User: Which surface of this bacterial DUF86 domain-containing protein does my 93-residue minibinder cover?

Target: MTPRTIRAEVVLDKAAWVRAMLGELQRLPLATEEQFLSDHRNPAAAESFLRRALEGLLDLGRHILSKGFGEGVVEYKKVAERLAEHGVITGPSGQRLVEMAGYRNRLVHFYDEPTRQELYEICTKQLADVEGVLDEILAWLRRHPERLDTSL

Starting binder: GWDARARRTGEAIARYLREEAGLEIPARRIQRALQAVFPIQTDGLGDDEEGLKAAFRVAVENVIEKLRPRLPPDDYRRFAAWARRHAEEEARR

Predicted structure:
């Protein structure tokens, strides 16, 4: 019996959320590190939007594991690993998503917060990776329409 | 648009199944099944007309496969042929 209860509406809502948060990040003053750091509100906004983007992506992965594969995975790093092991994303993208899970965990832990310089680097160098992982997940679903909830 | 095509196709399939095979499935349920697959297939395509037509065919094929266990083999074969032709005609509208 193949689990086929992944809901397209949930997938698309989370994809839209991730894209919206990436858009907010891209509207920050990122042209130079000096500009970004000139207002302490820029790192604060980056922290918030990045966390929300990463949680959205990882929660989408958790939905796929739960509804598509029957796996109740709680830890975000494990979500990334299991997606790659099932072939939903590639091995390299799985490694990038594990790193993203690490960043998300640091963003919520008081003692591990990324520095403002780290936030600038993530926002300028790694947002394309976030979008790339999302695109791989959507490409996987396009190849597997039978995984979607389409009961008749 | 494509939502209208999904609605019309759901209605046509529901009518076909009722009239030709005695199988009652609400048209809205078939429409929702098409609309579950089509938006996933078309994410990022924009105005790529050939891509949109292919995505609609995938959505209809998913419905056809779901109905295989619901119909006797001869009825299924005729339904599948009819539904594929219907999908081609709707994609061109």
């Amino acid at each position: 019996m193949t689990p086929r209860t992944i809901r397209a509406e949930v997938v698309l809502d989370k994809a839209a959320w991730v894209r919206a948060m990436l858009g907010e990040l891209q509207r920050l003053p990122l042209a130079t590190e000096e500009q970004f750091l000139s207002d302490h509100r820029n790192p604060a906004a980056a922290e918030s939007f990045l966390r929300r983007a990463l949680e959205g992506l990882l929660d989408l992965g958790r939905h796929i594991l739960s509804k598509g594969f029957g796996e109740g995975v709680v830890e975000y790093k494990k979500v990334a690993e299991r997606l790659a092991e099932h072939g939903v994303i590639t091995g390299p993208s799985g490694q990038r998503l594990v790193e993203m899970a690490g960043y998300r965990n640091r963003l919520v832990h008081f003692y591990d917060e990324p520095t403002r310089q780290e936030l600038y680097e993530i926002c300028t160098k790694q947002l394309a990776d976030v979008e790339g992982v999302l695109d791989e997940i959507l490409a996987w679903l396009r190849r597997h329409p039978e995984r979607l909830d389409t009961s008749l | 648009g494509w939502d209208a095509r999904a609605r019309r196709t759901g209605e046509a399939i529901a009518r076909y199944l009722r009239e030709e095979a005695g199988l009652e499935i609400p048209a809205r349920r078939i429409q929702r099944a098409l609309q579950a697959v089509f938006p996933i297939q078309t994410d990022g395509l924009g105005d790529d007309e050939e891509g949109l037509k292919a995505a609609f065919r995938v959505a209809v094929e998913n419905v056809i496969e779901k109905l295989r266990p619901r119909l006797p083999p001869d009825d299924y074969r005729r339904f599948a042929a009819w539904a594929r032709r219907h999908a081609e005609e709707e994609a061109r509208r």

Expert: It covers a helical patch and the adjoining C-terminal tail. On binder helix 2, I40 nestles among target A8, V11, L12, L141, R142 and L148. Binder R29, on the same helix, joins V63, L67 and R70 of helix 3 around the target's last residue, L152. Structures and outcomes here are computed, not measured, with each effect drawn from comparing predicted interfaces.

User: What happens with D43→L and V58→L?

Expert: Computed binding goes down sharply, and the starting design remains the running best. Binder D43, in a loop, forms a salt bridge with target R19, while V58 on helix 3 only grazes target P145. The candidate has no reliable placement. Losing the charge pair is a plausible cause, but the two replacements cannot be separated.

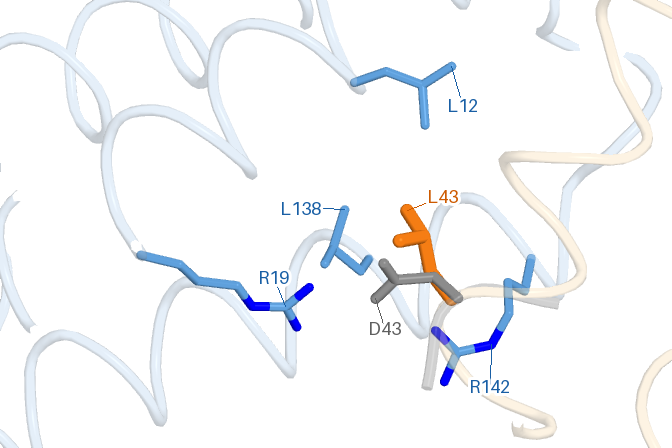
D43→L near target L12, R19, L138 and R142, with the old side chain gray, the new one orange and target residues blue. These views use one predicted model apiece and draw its polar contacts as dashes; some don't hold up in repeat predictions, and the text doesn't count them.

User: What about E65→Q with K66→N, on helix 3?

Expert: This candidate is expected to be a stronger binder and becomes the running best. Binder K66 simply rests against target T150, whereas N66 hydrogen-bonds to T150 and the backbone of L148 and T150, and touches L152. Binder Q65 meets target E146, where E65 has no lasting partner. Elsewhere, target R142 gains bonds to binder I40 and D43, though some packing is lost. A short amide seems suited to the tail's exposed backbone, but the credit belongs to the pair.

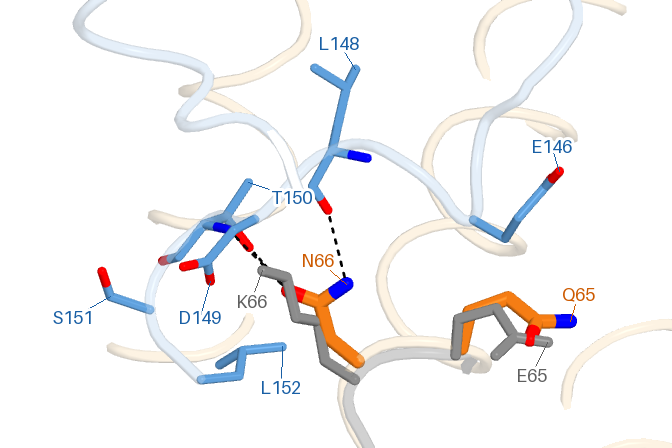
K66→N and E65→Q beside target E146 and L148 through L152, with the old binder laid onto the new pose.

User: And N66→V?

Expert: Predicted binding is greatly reduced, so N66 stays. Valine is similar in size, but its side chain cannot make asparagine's hydrogen bonds to target L148 and T150. No dependable complex emerges, suggesting that those bonds help hold the tail.

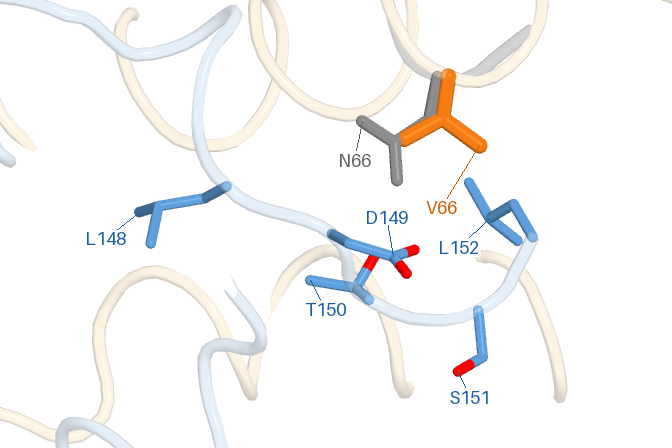
N66→V laid onto the earlier pose, beside target L148 through L152.

User: How do R29→L and L67→S fare?

Expert: They are expected to give a much weaker binder and are dropped. In the running best, both residues touch target L152, and binder R29 also hydrogen-bonds to the backbone of target S151. Leucine cannot supply that bond and serine offers little nonpolar surface. Either loss might explain why the candidate's position becomes uncertain.

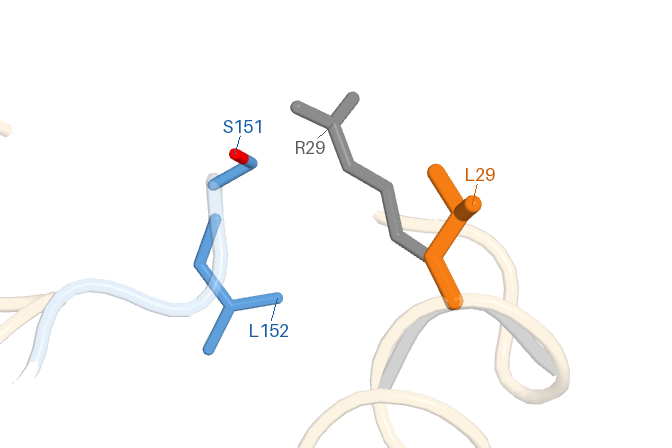
R29→L laid onto the earlier pose, near target S151 and L152.

User: What does E61→M do?

Expert: Computed binding falls steeply, so E61 is kept. This helix 3 glutamate lies against target P145, and with methionine the binder has no convincing placement. That modest contact does not explain so large an effect.

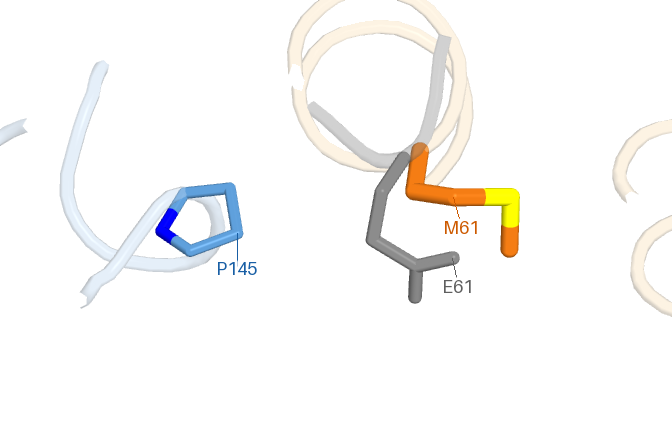
E61→M laid onto the earlier pose, next to target P145.

User: And Q41→M, on helix 2?

Expert: Predicted binding is improved, making this the running best. Binder Q41 leans on target R142, while M41 reaches both R142 and P145. Its flexible, nonpolar chain probably suits the proline ring and the hydrocarbon part of the arginine. Nearby contacts shift too: binder A36 meets target A8, while binder I40 leaves target L12.

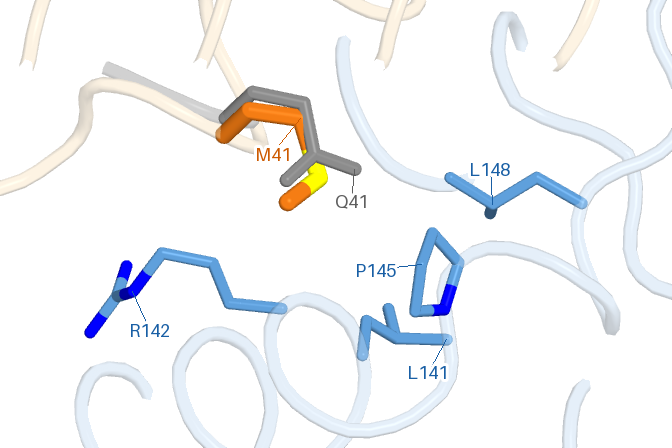
Q41→M among target L141, R142, P145 and L148.

User: What about R29→K?

Expert: Predicted binding is essentially unchanged, and R29 stays. The arginine's hydrogen bond to the backbone of target S151 gives way to lysine packing against target L152, so one contact may offset the other.

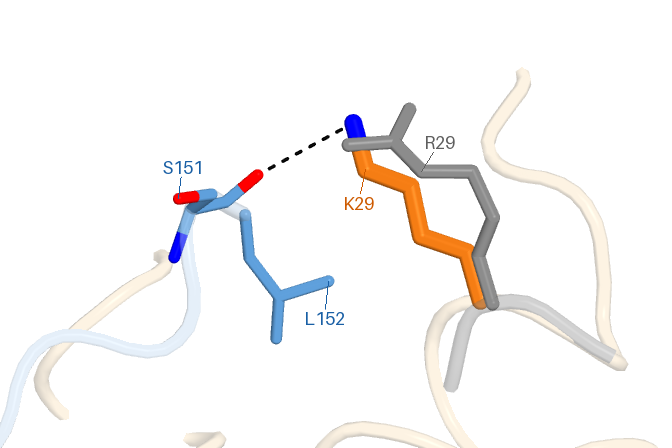
R29→K beside target S151 and L152.

User: What comes of M41→K with N62→V?

Expert: Computed binding goes far down, and neither is kept. Lysine puts a positive charge where methionine lies against target R142 and P145. On helix 3, valine removes the amide that hydrogen-bonds to the backbone of target P145 and L148. Either could hurt, but there is no trustworthy complex to inspect.

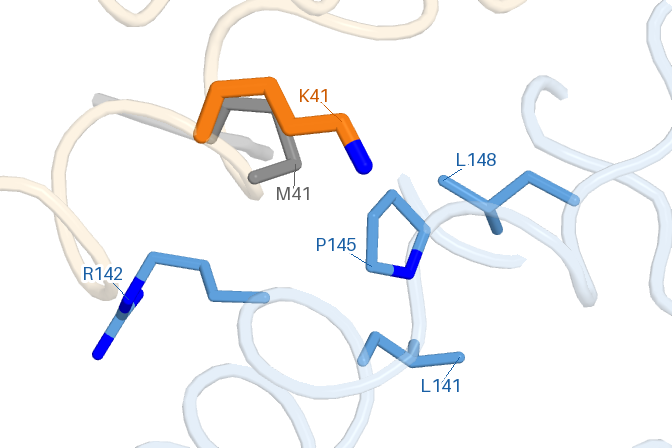
M41→K laid onto the earlier pose, among target L141, R142, P145 and L148.

User: And A33→W with R70→F?

Expert: This candidate is expected to be a far weaker binder and is set aside. Binder A33 sits against target T150 and L152, where tryptophan may not fit, and phenylalanine cannot reproduce R70's hydrogen bond to the L152 backbone. With no settled placement, both explanations remain inferences.

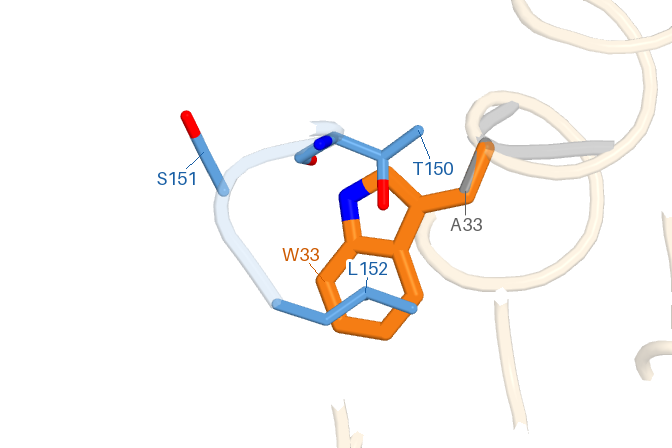
A33→W laid onto the earlier pose, by target T150, S151 and L152.

User: How does M41→S do?

Expert: Predicted binding is reduced by a wide margin, so M41 stays. The binder no longer docks reliably. Serine is probably too short to cover target R142 and P145 as methionine does, or even R142 alone as glutamine does.

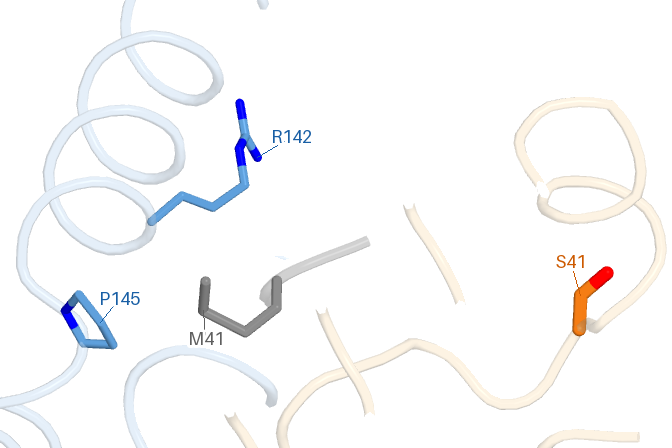
M41→S laid onto the earlier pose, near target R142 and P145.

User: What about A36→M and P39→E, on helix 2?

Expert: Computed binding goes up, and both join the running best. Binder A36 touches only target A8, whereas M36 spreads across A8, E9, L12 and T150, linking the helical patch to the tail. Binder E39 keeps proline's contact with target L12, and binder I40 regains its own. Methionine may fill spare room, and removing proline may ease the helix, but neither effect is isolated.

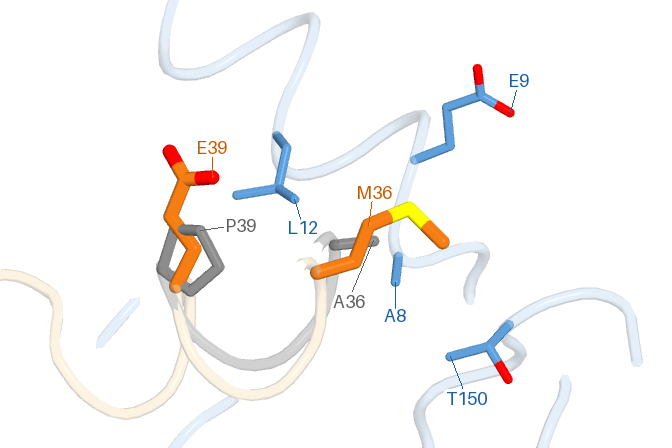
A36→M and P39→E with target A8, E9, L12 and T150.

User: And M36→Y with R70→K?

Expert: The result is expected to be a weaker binder, so neither carries forward. Tyrosine keeps target E9 and L12 but loses A8 and T150, perhaps because a rigid ring adapts less well than methionine. Lysine merely brushes target L152, without arginine's backbone hydrogen bond. Both losses could contribute.

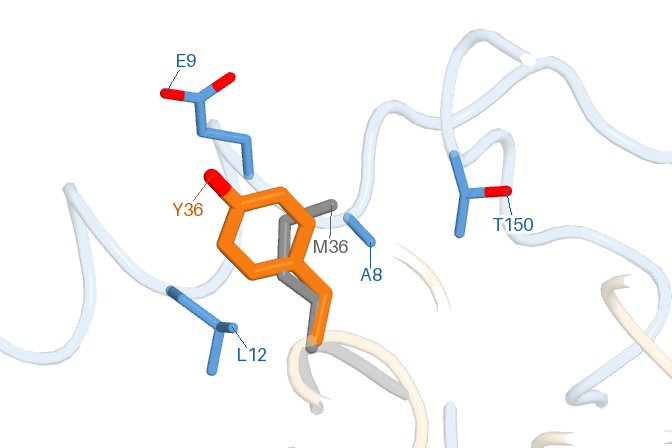
M36→Y facing target A8, E9, L12 and T150.

User: What does Q65→N change?

Expert: Computed binding holds about level, and Q65 remains. In the running best, this glutamine hydrogen-bonds to and lies against target R4, which the shorter asparagine hardly reaches. That contact appears dispensable.

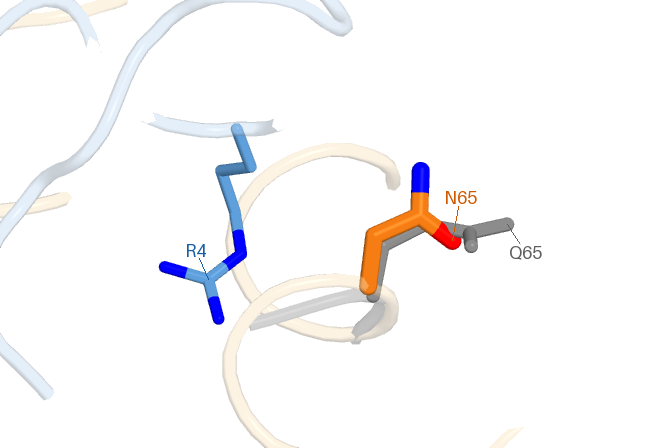
Q65→N next to target R4.

User: How about M41→E with Q65→E?

Expert: Predicted binding is heavily reduced, and both are discarded. Binder E41 loses target P145 and scarcely meets R142, while E65 has no stable contact with target R4. Placing acids near arginines evidently does not guarantee salt bridges. Given the earlier single replacements, lost packing at binder position 41 seems the likelier cause, though the charge at 65 could matter too.

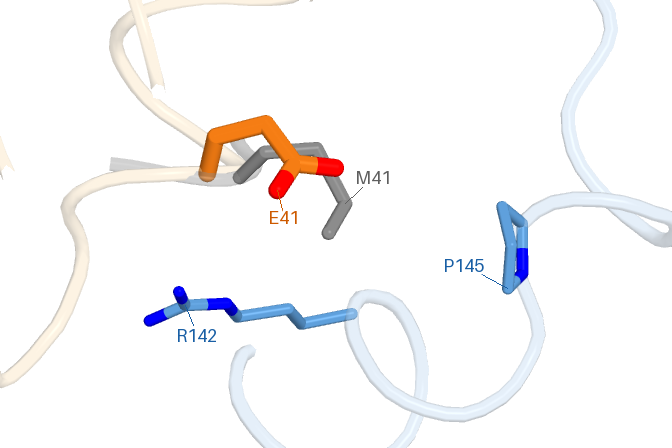
M41→E beside target R142 and P145.

User: And V63→R?

Expert: Computed binding goes down, so V63 stays. Arginine retains valine's contact with target L152 and adds a hydrogen bond to T150. However, binder R29, A33 and M36 lose their respective contacts with target S151, L152 and A8. The larger side chain may disturb the fit more than its new bond repays.

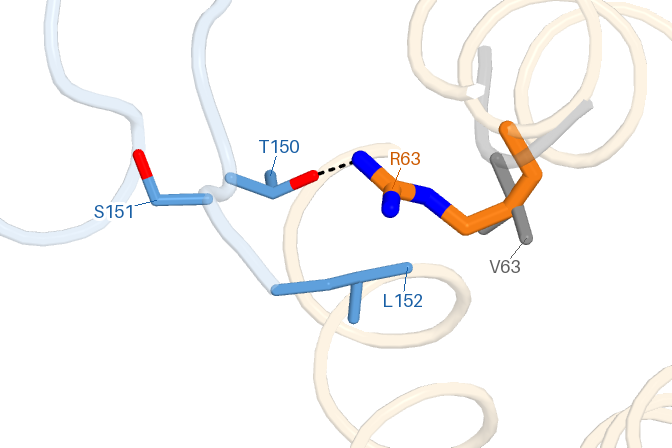
V63→R near target T150, S151 and L152.

User: What happens with R29→E and V37→R?

Expert: A much weaker binder is expected, and the running best stands. On helix 2, V37 only skims the tail, while R37 hydrogen-bonds to target T150 and the backbone of P145 and L148. Binder N62 loses its bonds to that same backbone, so arginine seems to displace an existing partner. Binder E29 touches target L152 but lacks R29's bond to S151. New contacts around L152 apparently do not compensate, and either replacement could be responsible.

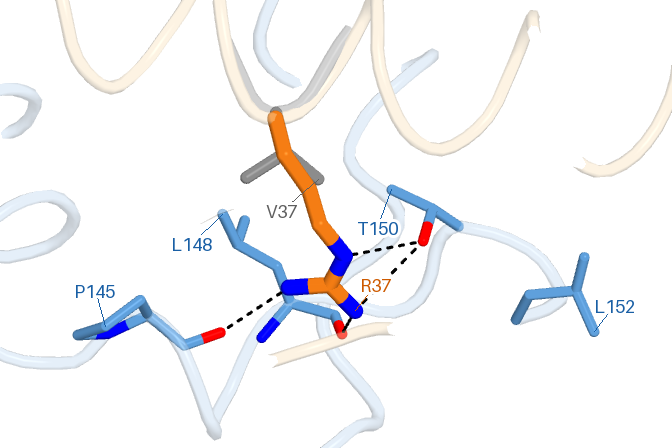
V37→R among target P145, L148, T150 and L152.

User: And R32→N?

Expert: Predicted binding is about the same, so R32 is retained. This helix 2 arginine forms a salt bridge with target E9, whereas asparagine has no persistent partner. The bridge seems to add little.

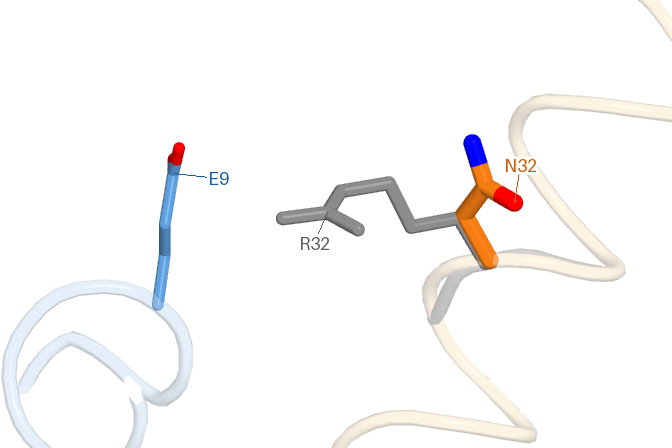
R32→N near target E9.

User: Which design comes out best overall?

Expert: The one carrying A36→M, P39→E, Q41→M, E65→Q and K66→N. It is expected to be a far stronger binder than the start, and its interface is predicted with confidence.

Final binder: GWDARARRTGEAIARYLREEAGLEIPARRIQRALQMVFEIMTDGLGDDEEGLKAAFRVAVENVIQNLRPRLPPDDYRRFAAWARRHAEEEARR

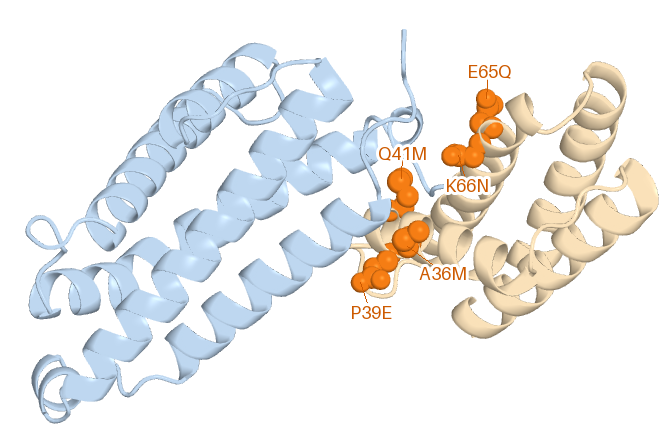
The whole final complex, with the target pale blue, the binder pale orange and side chains that differ from the start as orange spheres.

User: So what does this target want from a binder?

Expert: The predictions favor nonpolar coverage of the helical patch from binder helix 2: I40 against target A8, V11, L12 and L148, methionine at 41 across target R142 and P145, and methionine at 36, supported together with E39, reaching from target A8 to T150.

Along the tail, they favor short amides at binder 62 and 66 that hydrogen-bond to the target backbone. Binder A33, V63 and L67 give target L152 a nonpolar surround, with binder R70 holding its backbone. Binder D43 pairs with target R19 and R142, and binder E61 is worth keeping for unclear reasons. The evidence is firmest at binder 41, 61, 63 and 66, where single replacements matter, while lysine at 29 and asparagine at 32 or 65 are tolerated.

The predictions argue against shortening binder 41 or removing the amide at 66 and, less directly, against charging 41 or removing the amide at 62. They also discourage bulk beside the tail, at binder 63 and possibly 33 and 37, even when it brings new hydrogen bonds.